Q: An arginine juts from a helix of our target, a heavy-metal-associated domain-containing protein from Burkholderiaceae. How does the starting 93-residue minibinder meet it?

Target: MNVWDLEVTGMTCGGCAAKVKRAVTSLDPTAEVTVDLDRGHVQVHTLRQQGEIEAKIQSLGYGVAAASV

Starting binder: SPTQDLWFIAFEFIEAVKEAPDAEAAIEANEKAATDKIINFFKKNPEEKIDAKAVADEIKTFYEKDKEEVPAEQQEKYQLGIDKIVEIIKKAG

A model of the two together, with the target as the first chain:
Amino acid sequence: MNVWDLEVTGMTCGGCAAKVKRAVTSLDPTAEVTVDLDRGHVQVHTLRQQGEIEAKIQSLGYGVAAASV
Amino acid sequence: SPTQDLWFIAFEFIEAVKEAPDAEAAIEANEKAATDKIINFFKKNPEEKIDAKAVADEIKTFYEKDKEEVPAEQQEKYQLGIDKIVEIIKKAG
């Protein structure tokens, strides 16, 4: 199980957190997704690789950068 | 955003219906809880300029597009969940 911490920009709508959670769940139904809209931070516990998660979130129109080192 | 709770209620409801072996049973089991949460949302935000029809239409548009990424055998259940939660939001607002 991987933990990816992402900085996500452009999440300005009322449904942004739910949209991100749905998009990640479509890739990995077992994923645990935590969205902090105020900080623009998304944490994902998933079997998927970071790049797959980033690409899916980017497909919603958001900017994504890895936060974890 | 003031509408975030409506979006999460919709997310949980639609997923529960999609994942259930019997969509009608899942709707029946979850409808009361979803309705109560939505009614409470509007009670807590009576002065908010929240257009329930507009939010329900946004939710419908998003999830109907997302349905195309759902496995074909689950798409009918997904649509049933979408239709029901959109109806509940419009009636409660």

A: That arginine, target R22, forms salt bridges with binder E15 and D66 and lies near the like-charged binder K18. The binder's W7, F8 and F11 cover the helix from target G14 to R22. All structures and binding outcomes here come from computed models of the complex, not from measurements.

Q: Call the best binder so far the reference. Is the F8Y mutant an improvement over the starting one?

A: No, it is a predicted step backward. Binder F8, on the first helix, rests against target A17, A18 and K21. Tyrosine adds only a hydroxyl, yet the mutant has no dependable placement, so the cause is unclear.

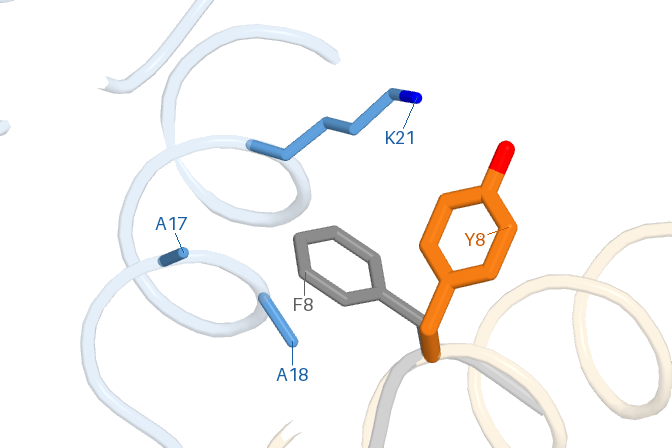
F8Y overlaid on the earlier pose, with the old side chain gray, the new one orange, and target A17, A18 and K21 blue. Here and below, any dashes link polar atoms that lie close in one sampled model; the discussion ignores those that don't recur across predictions.

Q: Does F8Q with F62L bind less or more avidly than the reference?

A: Far less avidly, by prediction. Binder F62, on the third helix, normally lies against target K19 and R22. Both replacements remove an aromatic ring, and no clear binding mode remains. Lost packing is plausible, but neither can be blamed alone.

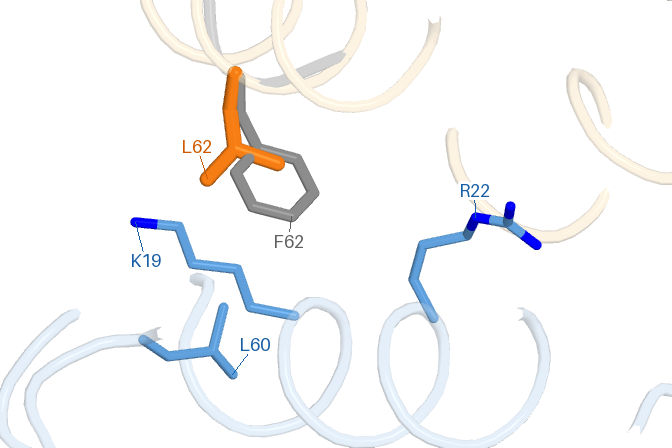
F62L overlaid on the earlier pose, beside target K19, R22 and L60.

Q: What happens to binding with F8Y and F11E together?

A: It likely goes up sharply, and this mutant becomes the reference. Binder Y8 keeps the contacts with target A17, A18 and K21. Where binder F11 lay against target K21 and R22, E11 meets target A18, K19 and R22, forming a salt bridge with the lysine.

The binder also shifts. Its Q4 hydrogen-bonds to the backbone of target G14, its E12 pairs with target R22, and its K18 no longer crowds that arginine. Binder W7 leaves target K19, and binder F62 leaves target R22. Since F8Y alone does worse, F11E appears to make the difference, probably because an acid suits this positive patch.

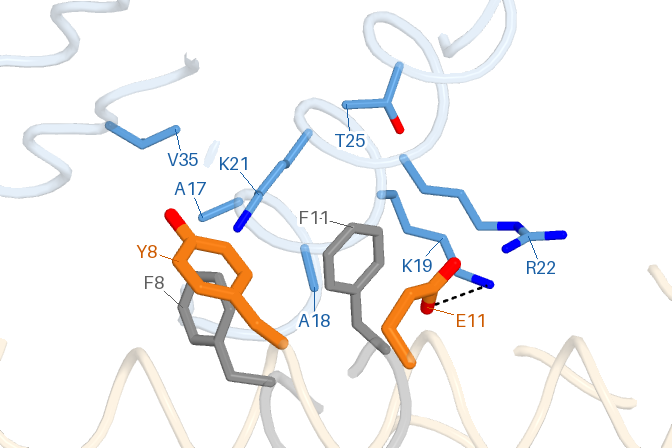
F8Y and F11E among target A17, A18, K19, K21 and R22.

Q: Does Y8V with G81A impair binding of this new reference?

A: Yes, predicted binding is badly impaired, and the binder finds no settled position. Valine may be too short to cover target A17, A18 and K21 as tyrosine does. Binder G81, on the fourth helix, has no consistent target contact, though its replacement could matter indirectly.

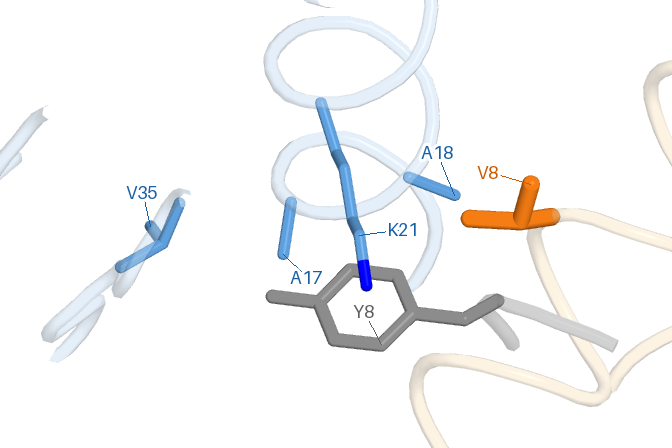
Y8V facing target A17, A18, K21 and V35.

Q: Is Y8V with E11L an improvement?

A: No, it is a large step backward in the models, with no reliable complex. The ring at binder position 8 is gone, and leucine cannot form the salt bridge to target K19. Either loss could contribute.

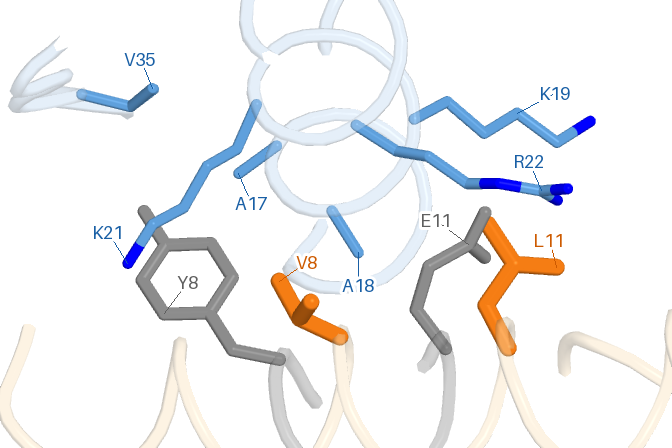
Y8V and E11L near target A18, K19, K21 and R22.

Q: Does the Y63F mutant bind less or more avidly?

A: Much less avidly, the prediction says. Binder Y63, on the third helix, only grazes target A18 and K19, yet removing its hydroxyl leaves the docking uncertain. Such light contacts do not explain so large an effect.

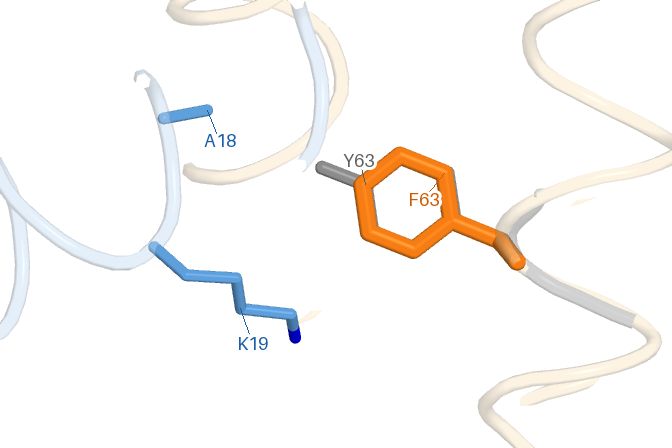
Y63F overlaid on the earlier pose, next to target A18 and K19.

Q: What happens when Y8F accompanies Y63F?

A: Binding likely drops steeply, and no convincing arrangement emerges. Both binder rings near target A18 lose their hydroxyls. Y63F is already damaging alone, so this says little about position 8.

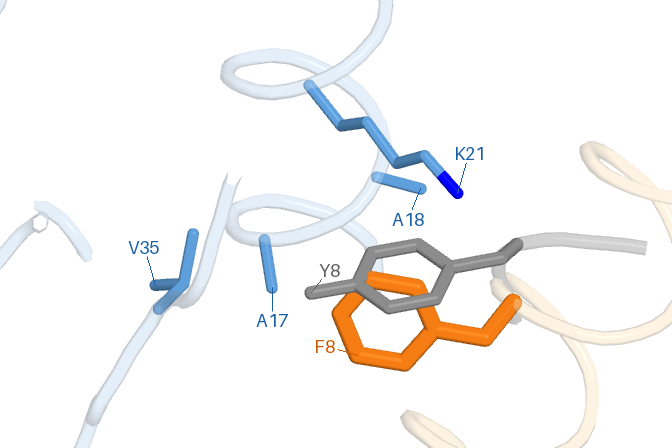
Y8F beside target A17, A18, K21 and V35.

Q: Does Y8E impair binding?

A: Yes, modelled binding suffers severely, and the binder cannot be placed with confidence. An acid might seem to suit target K21, but binder Y8 also covers target A17 and A18. Their methyl groups probably favor a broad ring over a charge that needs water around it.

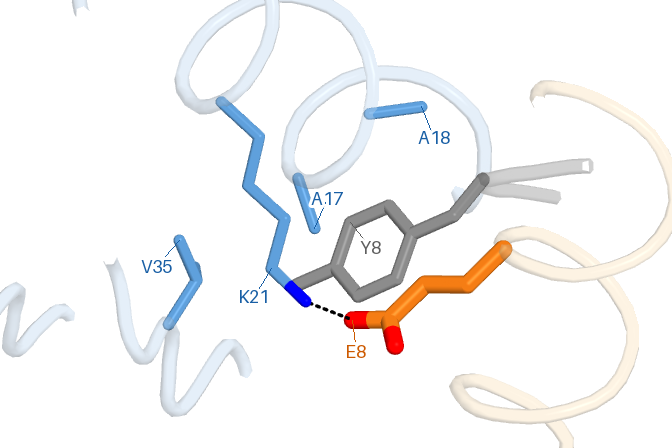
Y8E opposite target A17, A18, K21 and V35.

Q: Is Y8F with K44E better than the reference?

A: No, it is predicted to be far worse. Binder F8 sits against target K21 and R22, leaving the alanines that tyrosine covers. Binder Q4 moves its hydrogen bond from the backbone of target G14 to that of V35, and binder E12 loses its bridge to target R22. Binder position 44, on the second helix, has no lasting target contact either way, but the two replacements are not separated.

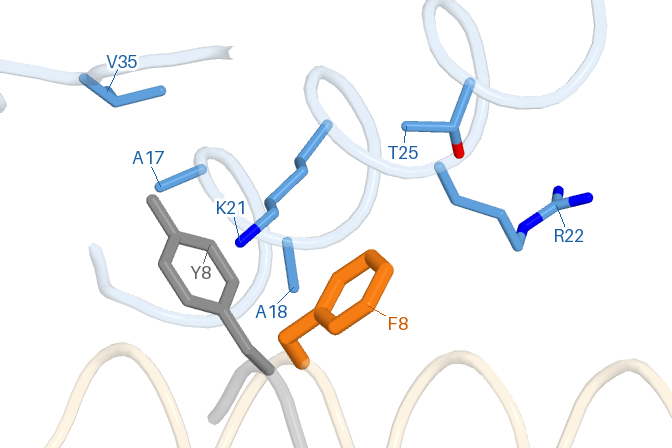
Y8F with target A17, A18, K21, R22 and V35.

Q: Does E15D make the binder hold less or more avidly?

A: Far less avidly, as computed. Binder E15 bridges to target K19 while lying against target R22. Aspartate pairs with the arginine instead, and binder E12 loses its own bridge there. The charge is unchanged, so the shorter reach seems to upset how these acids share their partners.

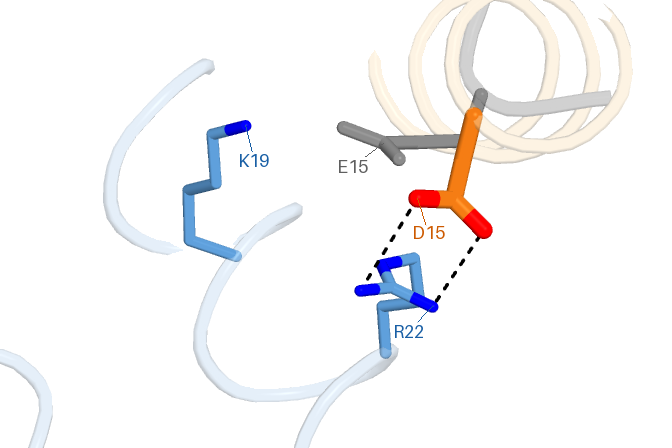
E15D near target K19 and R22.

Q: What happens to binding with Y8W and E11W?

A: It likely falls a long way, with no well-defined complex. Two bulky rings may crowd the target helix around A18, and binder position 11 loses the charge that pairs with target K19.

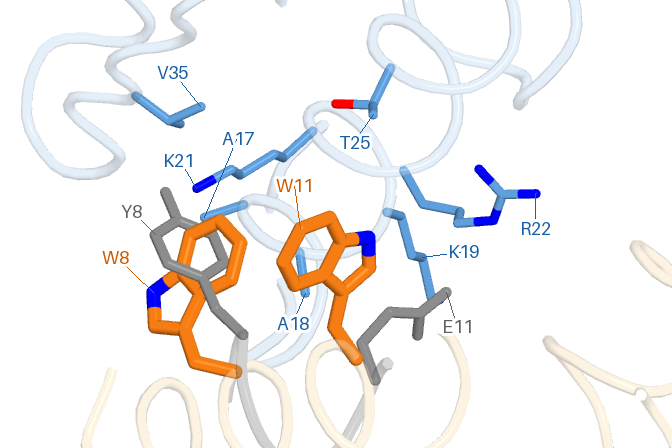
Y8W and E11W alongside target A17, A18, K19, K21 and R22.

Q: Does Q4L impair binding?

A: No, it improves predicted binding, and the reference now carries Q4L, F8Y and F11E. Binder Q4, early in the first helix, gives up its hydrogen bond to the backbone of target G14. Leucine lightly brushes target G14, A17, V35 and L37. This largely nonpolar patch may suit a hydrocarbon side chain, although such faint contacts leave that explanation tentative.

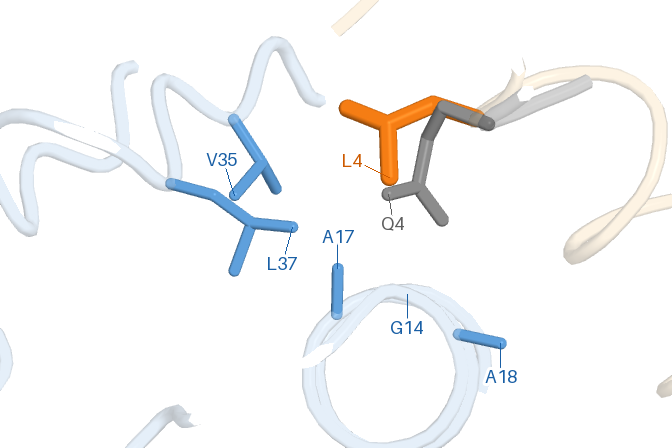
Q4L near target G14, A17, V35 and L37.

Q: Is Y8I with E15N an improvement on that?

A: No, the models show a step backward. Binder I8 keeps target A18 and K21 but loses A17. Neutral binder N15 still touches target R22, without the bridges that E15 makes to target K19 and R22 in this reference. Binder E19 pairs with the arginine as binder E12 lets go, and binder Y78 loses its hydrogen bond to target K19.

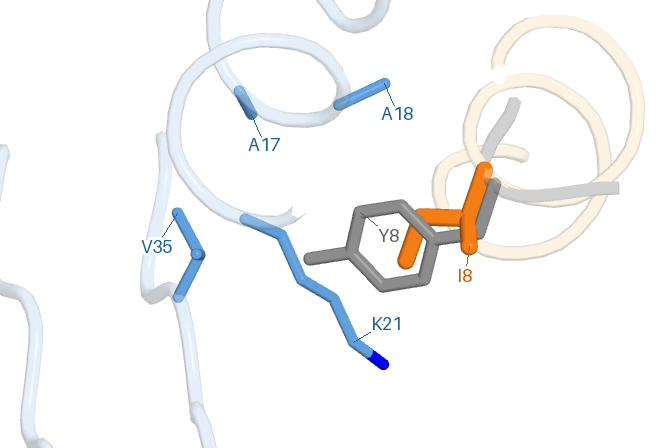
Y8I facing target A17, A18, K21 and V35.

Q: Does W7Y with Y63F bind less or more avidly?

A: It is expected to bind much less avidly. Binder Y7 still covers target G14 and G15, as tryptophan does, but binder F63 has no sustained target contact. Binder E11 switches its salt bridge from target K19 to R22. Given the earlier Y63F result, the loss cannot be pinned on W7Y.

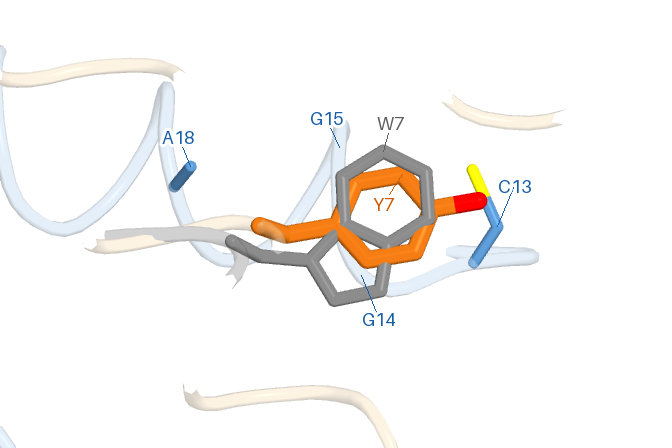
W7Y by target C13, G14, G15 and A18.

Q: What happens with W7Q and E15D?

A: Binding likely goes down heavily, and the binder's position becomes uncertain. Target G14 and G15 have no side chains, so they offer bare backbone that a flat ring probably covers better than glutamine. E15D is harmful alone in the previous reference, however, and could account for the decline.

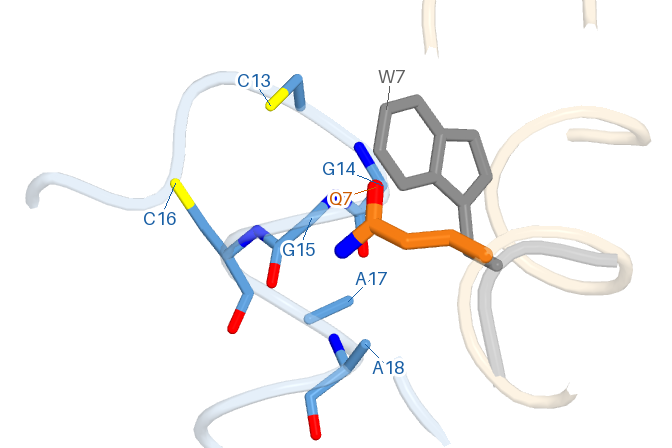
W7Q overlaid on the earlier pose, near target C13, G14, G15 and A18.

Q: Does Y8I by itself impair binding?

A: Yes, predicted binding is greatly impaired. Isoleucine again misses target A17, while binder E15 loses its bridge to target R22 and binder Y78 its bond to target K19. The tyrosine may therefore help align the wider interface. The drop is milder with E15N present, so the effect of a replacement seems to depend on its neighbors.

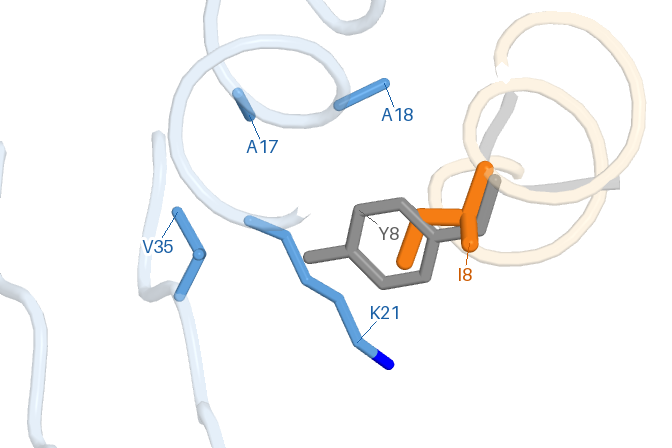
Y8I beside target A17, A18, K21 and V35.

Q: Is E11L with F62H an improvement?

A: No, it is a major predicted setback. Binder L11 retains target A18 and R22 but loses K19. Binder F62 lies against target C13, G15 and K19, whereas histidine reaches only the glycine. Binder E15 and Y78 also release target K19, suggesting that the pair undoes much of the network around this lysine.

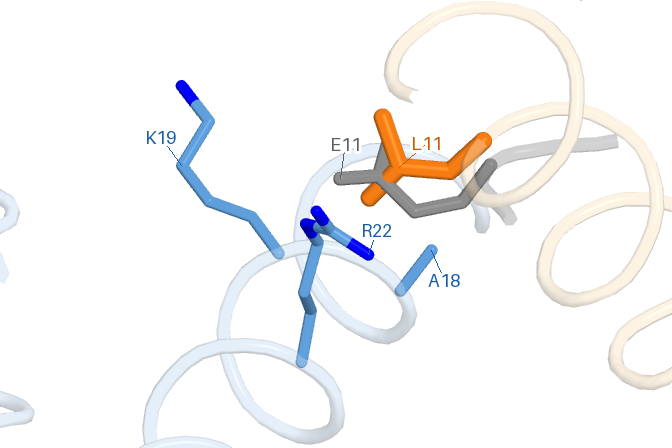
E11L with target A18, K19 and R22.

Q: Does L4V with Y63Q bind less or more avidly?

A: Far less avidly in the models, which offer no trustworthy docking. Valine has less reach toward target V35 and L37, and glutamine removes the ring near target A18 and K19. Both original residues touch only lightly, so the contacts leave the cause open.

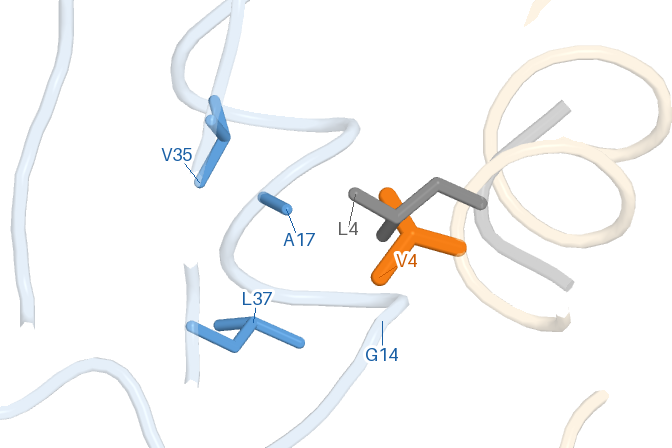
L4V near target G14, A17, V35 and L37.

Q: What happens to binding in the Y78A mutant?

A: It likely declines sharply. Binder Y78, on the fourth helix, hydrogen-bonds to target K19, which alanine's side chain cannot do. Binder E11 also turns its bridge from that lysine to target R22, and target A17 contacts binder L4 in place of Y8. Binder Y78 may help hold the lysine where E11 can reach it.

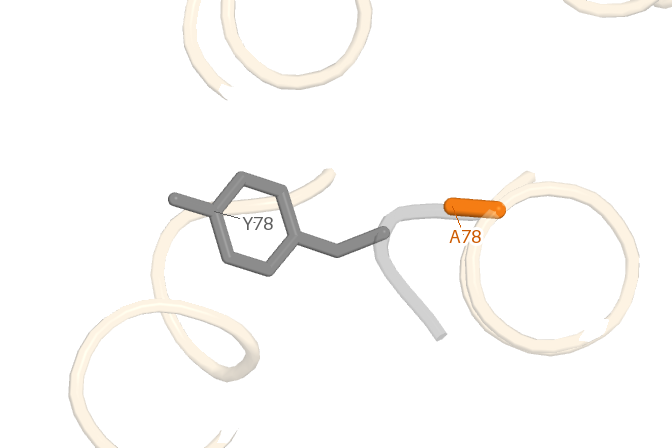
Y78A with the old binder overlaid on the new pose, and no target residue near enough to draw.

Q: Which design comes out best overall?

A: The one carrying Q4L, F8Y and F11E. It is predicted to bind far better than the start, with a confidently modelled interface.

Final binder: SPTLDLWYIAEEFIEAVKEAPDAEAAIEANEKAATDKIINFFKKNPEEKIDAKAVADEIKTFYEKDKEEVPAEQQEKYQLGIDKIVEIIKKAG

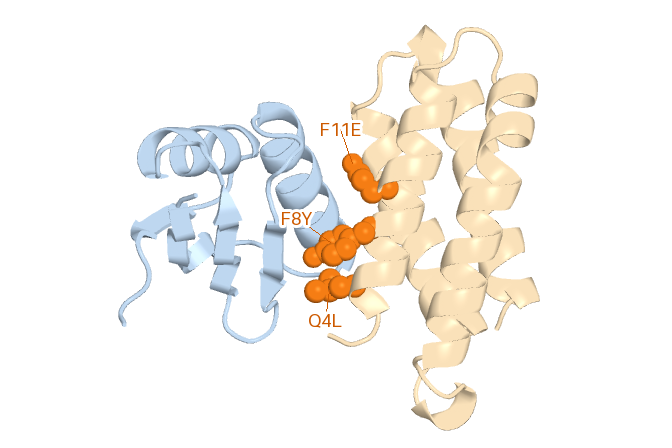
The whole final complex, with the target pale blue, the binder pale orange, and the Q4L, F8Y and F11E side chains as orange spheres.

Q: What does this target want from a binder?

A: The predictions favor acids around target K19 and R22. Binder E11 and D66 pair with the lysine, E12 with the arginine, and E15 with both, while binder Y78 adds a hydrogen bond to the lysine. Beside these, they favor aromatic cover: binder W7 over target G14 and G15, binder Y8 over target A17, A18 and K21, and binder F62 against target C13, G15 and K19. The case for binder W7 and F62 is less certain, since neither is replaced alone. At the edges, leucine is preferred to glutamine at binder position 4, and tyrosine to phenylalanine at 63.

The binder changes they disfavor are aliphatic or acidic residues at 8, hydrophobic residues at 11, a shorter acid at 15, and alanine at 78. They also favor judging replacements in context, since the tyrosine at 8 lowers predicted binding on its own yet belongs to the best design alongside glutamate at 11.